Substitutions in a minibinder against a META domain-containing protein

The target was a META domain-containing protein from Halomonadaceae, possibly represented by a single domain. Its binding site lay mainly on β-strands, with a small contribution from loops.

Target sequence: MRSRFALATTLGLWLTGCQNHAALQASMAADESLINTYWKLLTVNDDPVVAADNVREAHIVLHIDNSARLAGATGCNTLSGRYQHTRQQLTFHPIVTTKMTCPAALMHIEKAMLSALYQTTHWKIYGERLVLFNDKGEPLAGLRAVHLY

Starting minibinder, 66 residues: MEIFEAEFDGEQLDFLEMMEAAIELREDNPEIASIAIEFNPERTAVIFYIDRHDGTEAEIHIKRAQ

The two are predicted to dock like this:
């Protein structure tokens, strides 16, 4: 899945050897893969998620394995679970978390993030951005791909 | 509230194995609404905090033998 993204974009790159093609390459870039991408949480219910010092970044990863493993963090707590997806549909069930005491602001983000994950039925990727939607097509969360290299 | 106790053999609990066990417990028991997990710092004990849809609660306490 990820190799298909790389192959598609590298074929375009082979044609560009000596030109200032930043705009062209951006327009030809494949969307990020839903699977095996580190998705940093940027917004939940249109509210920005502000990272705090000494706190894990809120994020999810959907691992490609035979268990369809969801992994991530809410900021204070680690989350794990299962996901099911088709072309445009996505559900997260079940989800479990660790139980650490959090500052009130981080508890608010944790509750909002978990609520958004539980309500998710659809997804769409726009380049490096992932948006999760409920069954009415309303956005629940906005995330951005982060490359760990 | 129900409290279940169990022991494990070994030096420490594996974090990922316990998270996976909690996921499987939810999959196998639809009456469970949520599970949260608490390790002690040494990872010689873990508590699963279980809430059920009917509002009842349970805990599973797993600790190192002896």
């Amino acid at each position: 899945m990820r190799s298909r993204f790389a192959l598609a974009t590298t074929l375009g790159l082979w044609l560009t050897g000596c030109q200032n093609h930043a705009a062209l390459q951006a327009s030809m870039a494949a969307d990020e893969s839903l699977i095996n991408t580190y998705w940093k949480l940027l917004t939940v219910n249109d509210d920005p998620v502000v990272a705090a010092d000494n706190v894990r970044e809120a994020h999810i990863v959907l691992h490609i394995d035979n268990s369809a493993r969801l992994a991530g963090a809410t900021g204070c707590n680690t989350l794990s679970g299962r996901y099911q997806h088709t072309r445009q549909q996505l559900t997260f069930h079940p989800i479990v978390t660790t139980k650490m005491t959090c500052p009130a602001a981080l508890m608010h983000i944790e509750k909002a993030m978990l609520s958004a994950l539980y309500q998710t039925t659809h997804w769409k990727i726009y380049g490096e951005r992932l948006v999760l939607f409920n069954d009415k097509g309303e956005p629940l969360a906005g995330l951005r791909a982060v490359h760990l290299y | 509230m129900e409290i279940f106790e169990a022991e494990f053999d070994g030096e420490q609990l594996d974090f990922l194995e316990m998270m996976e066990a909690a996921i499987e417990l939810r999959e196998d028991n639809p009456e469970i609404a949520s599970i949260a997990i608490e390790f002690n710092p040494e990872r010689t004990a873990v508590i699963f905090y279980i809430d059920r849809h009917d509002g009842t609660e349970a805990e599973i306490h797993i600790k190192r033998a002896q």

All structures and effects on binding were computed rather than measured, with each effect judged from the predicted interface.

In the starting design, binder helix 1 lay across the target's strands, and binder strand 2 formed backbone hydrogen bonds with target T97 and K99. Each candidate was made from, and compared with, the best design so far, called the reference.

1. A22Y replaced a helix 1 alanine that rested against target V96. The variant's affinity was estimated to be far lower than that of the reference. No reliable binding pose emerged, so the tyrosine's contacts could not be assigned. Its ring was probably too large for a space that had held a methyl group.

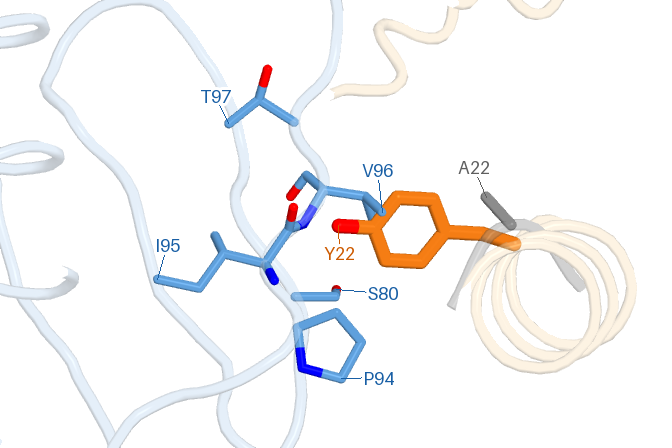
A22Y laid onto the reference pose, with the old side chain in gray, the new one in orange and target residues, including P94, V96 and T97, in blue. Only one of the repeated predictions is pictured each time, with dashes for its possible hydrogen bonds; the text counts only contacts that most of the models share.

2. A36E changed a strand 2 alanine in contact with K99, in a target loop. Affinity was predicted to increase. The glutamate kept that contact and added a salt bridge to the lysine, while binder I37 gained packing against target V96. Pairing opposite charges beside the backbone hydrogen bonds likely secured the strand. A36E was carried forward.

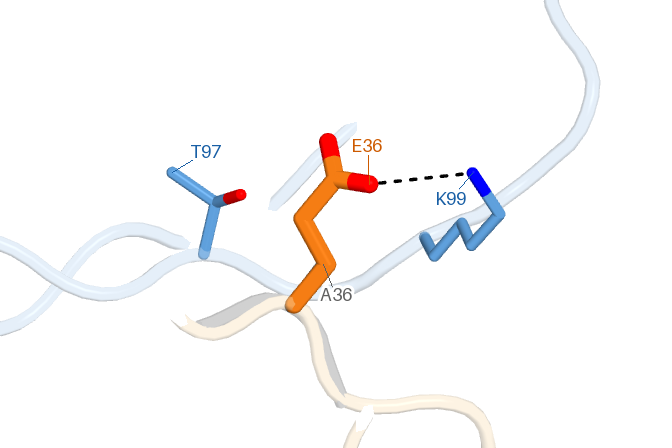
A36E beside target T97 and K99.

3. E24L altered a helix 1 glutamate that only grazed target R82. Next to the reference, the variant was predicted to bind worse. Leucine made similarly little contact, and binder I37 lost its packing against target V96. The negative charge may have helped attract the arginine even without a salt bridge.

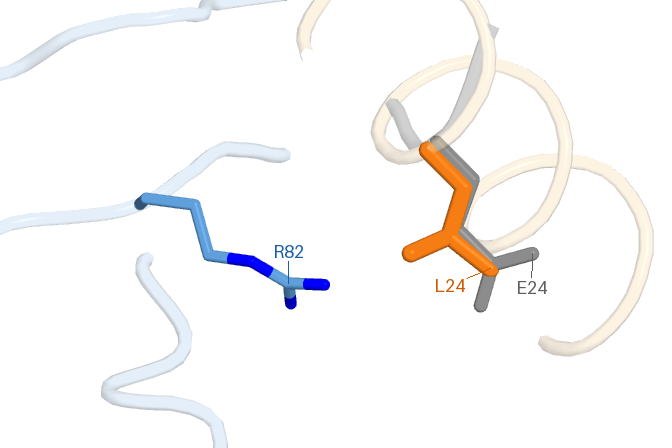
E24L near target R82.

4. I37T replaced the strand 2 isoleucine that lay against target V96 and shared backbone hydrogen bonds with target T97 and K99. With I37T in place, modelled binding was much weaker than for the reference. The hydrogen bonds survived, but the V96 contact disappeared. Threonine is smaller and more polar, suggesting that strand pairing needed the support of a hydrophobic side chain.

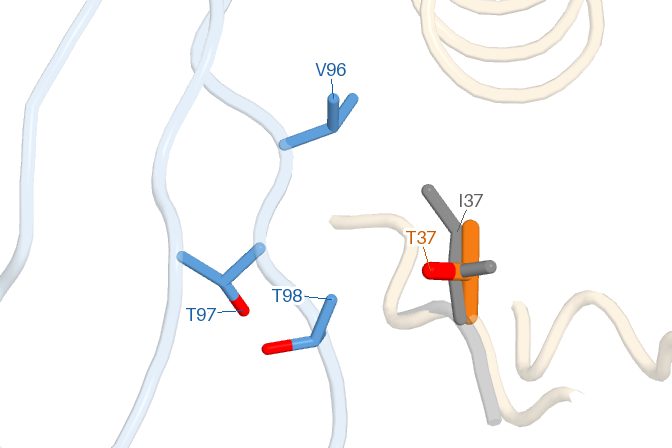
I37T with target V96, T97 and T98.

5. I23V shortened a helix 1 residue that contacted target S80, G81, R82, P94 and V96. The variant showed better predicted binding. Valine retained all of these partners except P94. Removing one carbon may have let the helix sit more comfortably while preserving a branched, nonpolar surface, although the contacts alone did not explain the gain. I23V joined A36E in the reference.

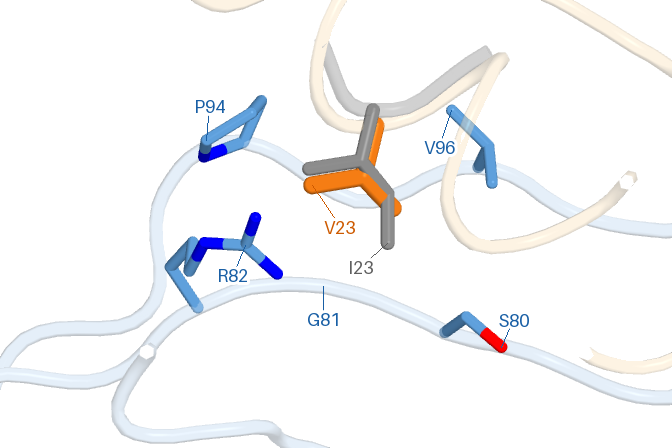
I23V among target S80, G81, R82, P94 and V96.

6. E38D shortened a strand 2 glutamate that had only marginal contact with target K99. The mutant was expected to bind far less avidly than the reference. Aspartate also just brushed K99, and binder F15 lost its contact with target T78. Aspartate's lower preference for β-strands may have disturbed the binder's geometry, but the contact changes were small for so large an effect.

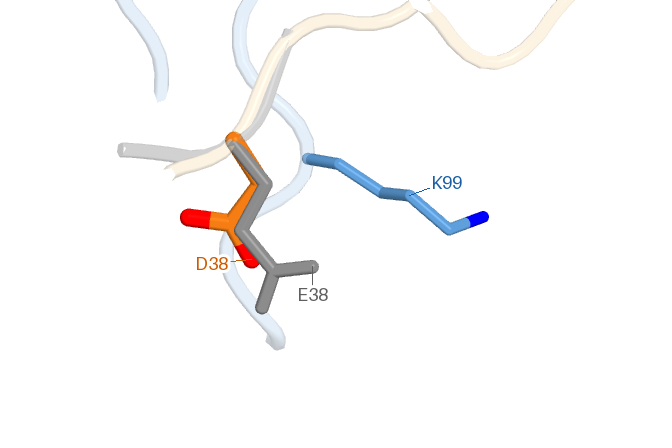
E38D near target K99.

7. R26L replaced a helix 1 arginine that lay over target P94 and V96 and hydrogen-bonded to the target's Y118 and I95 backbone. Estimated affinity fell below that of the reference. Leucine kept only the P94 contact, and binder M19 no longer packed against target T97. The shorter, nonpolar side chain probably suffered from lacking arginine's reach and hydrogen-bond donors.

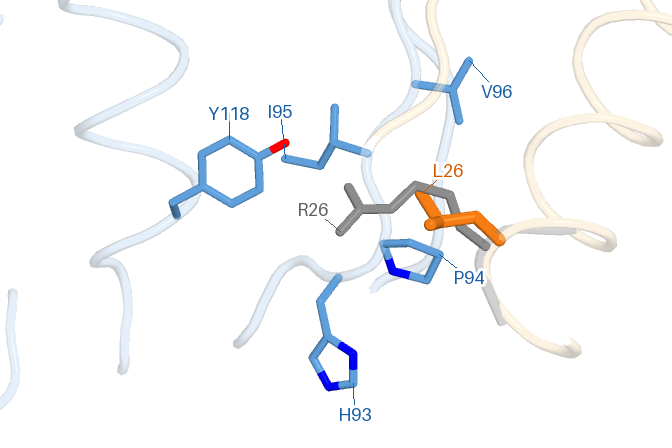
R26L with target P94, I95, V96 and Y118.

8. I37W put tryptophan in place of the strand 2 isoleucine, which touched target V96 and paired with the backbone of target T97 and K99. Affinity was predicted to drop sharply. The variant could not be placed on the target with confidence. Tryptophan is hydrophobic, but its broad rings may have kept the strands too far apart to pair.

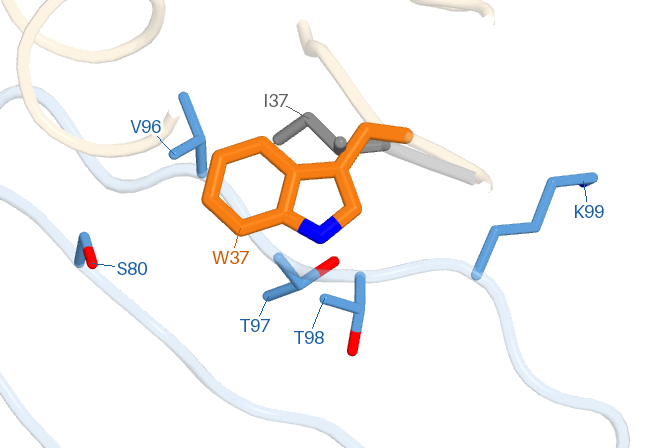
I37W laid onto the reference pose, near target V96, T97, T98 and K99.

9. M19Y changed a helix 1 methionine nestled against target T78, L79, S80, T97 and T98. Compared with the reference, the variant bound far worse in the prediction. Its position on the target was uncertain. Methionine's flexible chain had spanned neighboring target strands, a fit that a rigid aromatic ring probably could not reproduce.

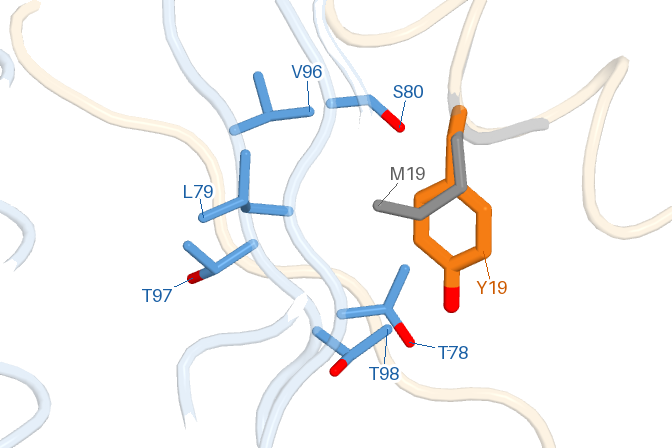
M19Y laid onto the reference pose, near target T78, L79, S80, T97 and T98.

10. M19L exchanged the same methionine, with its contacts to target T78, L79, S80, T97 and T98, for leucine. With M19L in place, computed binding was weaker than for the reference. Leucine only skimmed target T78, S80, V96 and T98, and the packing of binder I37 shifted from target V96 to T98. Similar size and hydrophobicity apparently did not make up for a shorter, branched shape.

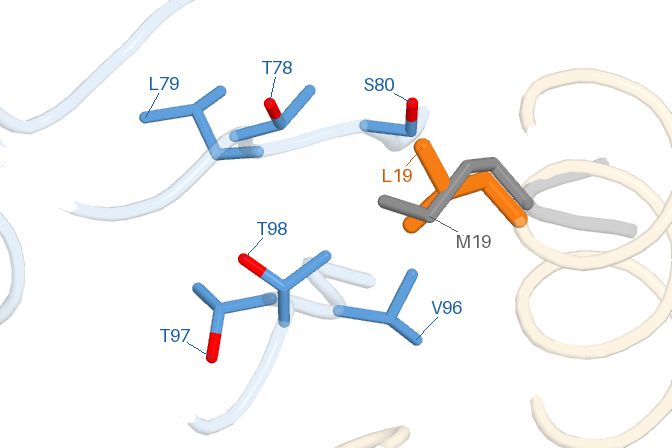
M19L among target T78, L79, S80, V96, T97 and T98.

11. I37L replaced the strand 2 isoleucine, which contacted target V96 and hydrogen-bonded to target T97 and K99, with its isomer. The variant showed improved binding in the prediction. Leucine kept the same partners, so the contacts offered no direct explanation. Branching farther from the backbone may have refined the fit without threonine's polarity or tryptophan's bulk. I37L was carried forward with A36E and I23V.

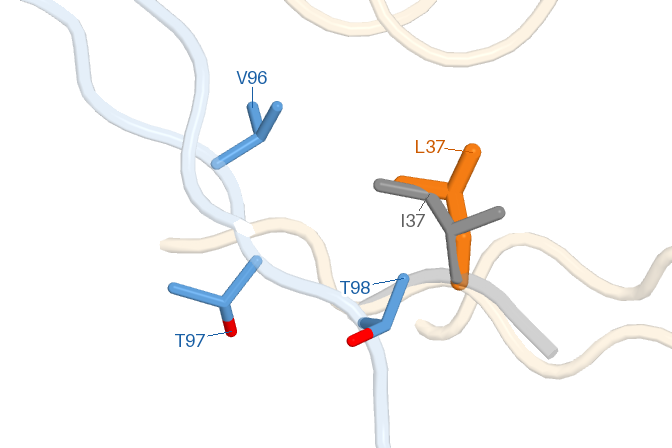
I37L with target V96, T97 and T98.

12. I35K introduced lysine at a strand 2 isoleucine whose backbone hydrogen-bonded to that of target T97. The mutant was expected to bind much less tightly than the reference. No dependable model of the complex resulted. Lysine can form the same backbone bond, so the isoleucine side chain may have served to hold the strand in shape.

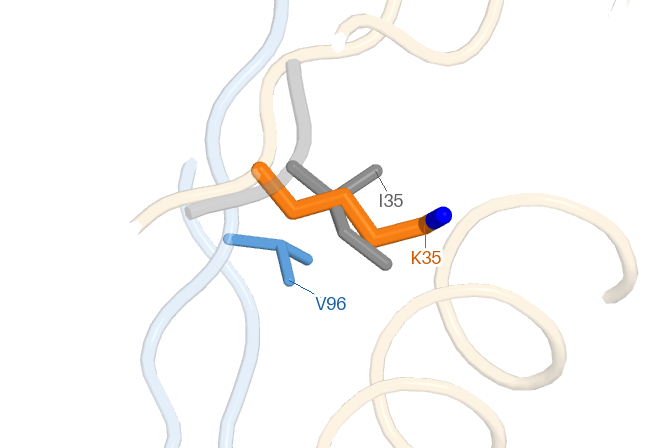
I35K near target V96.

13. M19V shortened the helix 1 methionine, which by then contacted target V96 as well as T78, L79, S80, T97 and T98. Affinity was estimated to be far below the reference's. The binding pose was left unresolved. Valine was probably too short to span this patch, and its branching next to the backbone is also less suited to a helix.

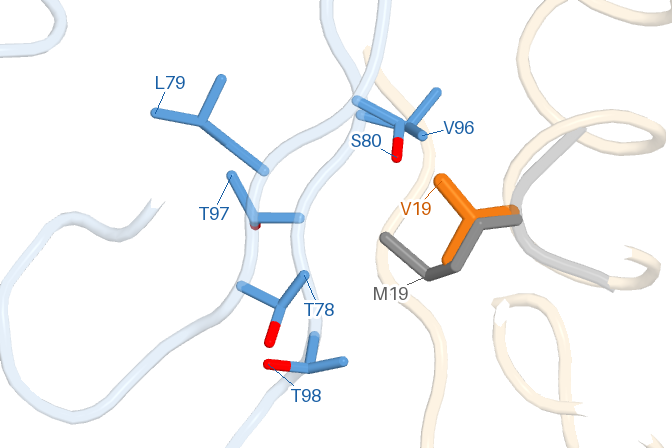
M19V laid onto the reference pose, near target T78, L79, S80, V96, T97 and T98.

14. M19L was next applied to the reference containing I37L, where the methionine touched target T78 to S80 and V96 to T98. Affinity was predicted to decrease. Leucine packed against T78 alone, and binder L37 lost its contact with target V96. The agreement between the two backgrounds suggested that this position depended on methionine's length and flexibility.

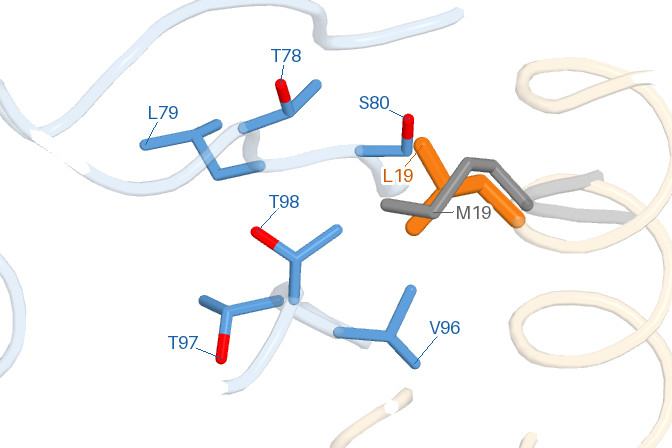
M19L with target T78, L79, S80, V96, T97 and T98.

15. Y49H changed a strand 3 tyrosine that leaned on target K99. Set against the reference, the variant was predicted to bind about equally well. Histidine preserved the contact, suggesting that either flat ring could support the lysine side chain. The reference kept its tyrosine.

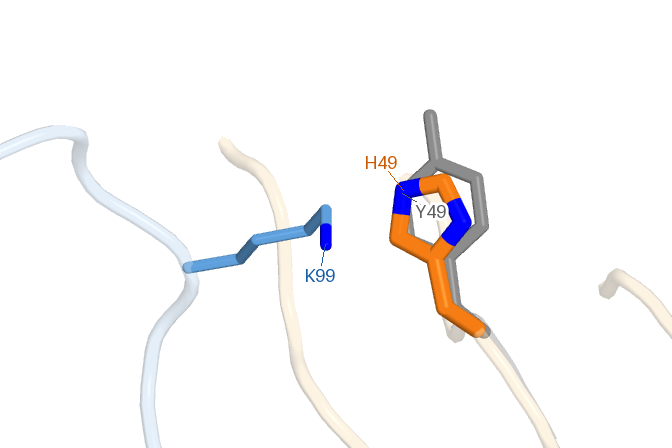
Y49H beside target K99.

16. I35W enlarged the strand 2 isoleucine that paired with the backbone of target T97. With I35W in place, modelled binding was far weaker than for the reference. The complex was too uncertain for contacts to be read. Together with I35K, this suggested a need for isoleucine's compact, strand-favoring shape, since hydrophobic character alone did not appear sufficient.

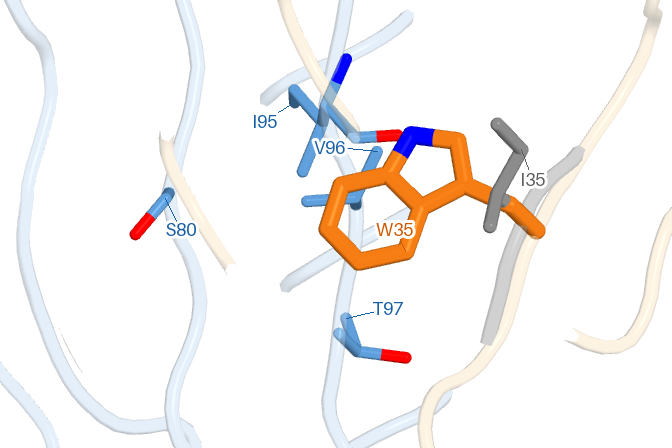
I35W laid onto the reference pose, near target S80, I95, V96 and T97.

17. E27Y replaced a helix 1 glutamate that contacted target R82 and P94 and formed a salt bridge with the arginine. The variant showed poorer predicted binding. Tyrosine retained only the P94 contact. Although aromatic rings can stack on arginine, no such contact appeared, and the lost charge pairing was the likely cost.

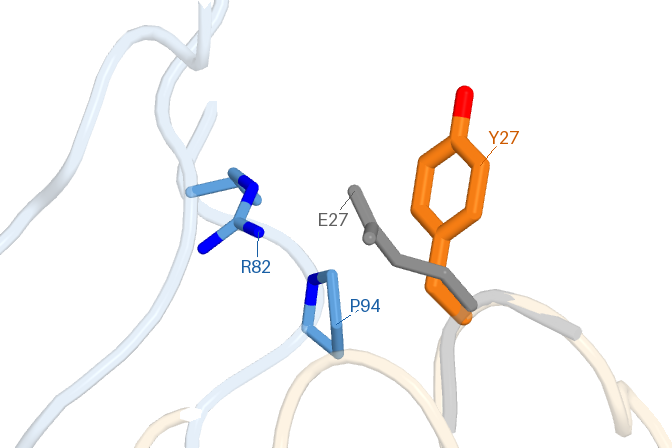
E27Y with target R82 and P94.

The best design overall was candidate 11, which combined I23V, A36E and I37L. It was predicted to bind far better than the starting design, and its interface was modelled with confidence.

Final sequence: MEIFEAEFDGEQLDFLEMMEAAVELREDNPEIASIELEFNPERTAVIFYIDRHDGTEAEIHIKRAQ

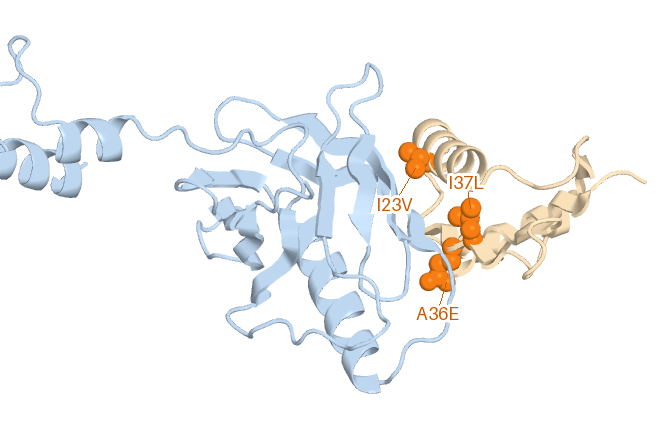
The final complex, with the target in pale blue, the binder in pale orange and the side chains introduced by I23V, A36E and I37L as orange spheres.

Against this target, the predictions favored a closely fitted, nonpolar helix face over target T78 to G81 and V96 to T98. Binder position 19 called for long, flexible methionine over leucine, valine or tyrosine. Smaller side chains suited its neighbors, with alanine preferred to tyrosine at 22 and valine to isoleucine at 23. Binder F15 extended this face but was not varied.

Around that patch, the predictions favored charged side chains: binder R26 hydrogen-bonding to the backbone of target I95, and binder E24 and E27 near target R82. Binder E20 also formed a salt bridge with R82, although its contribution was untested.

Along target T97 to K99, they favored backbone pairing by a binder strand carrying isoleucine at 35, glutamate at 36 to meet target K99, leucine at 37 against target V96, and glutamate rather than aspartate at 38. Either tyrosine or histidine served at binder position 49. The predictions argued against bulky aromatics at binder positions 19, 22, 35 and 37, against lysine at 35 or threonine at 37, and against trading the charges at 24, 26 and 27 for hydrophobic side chains.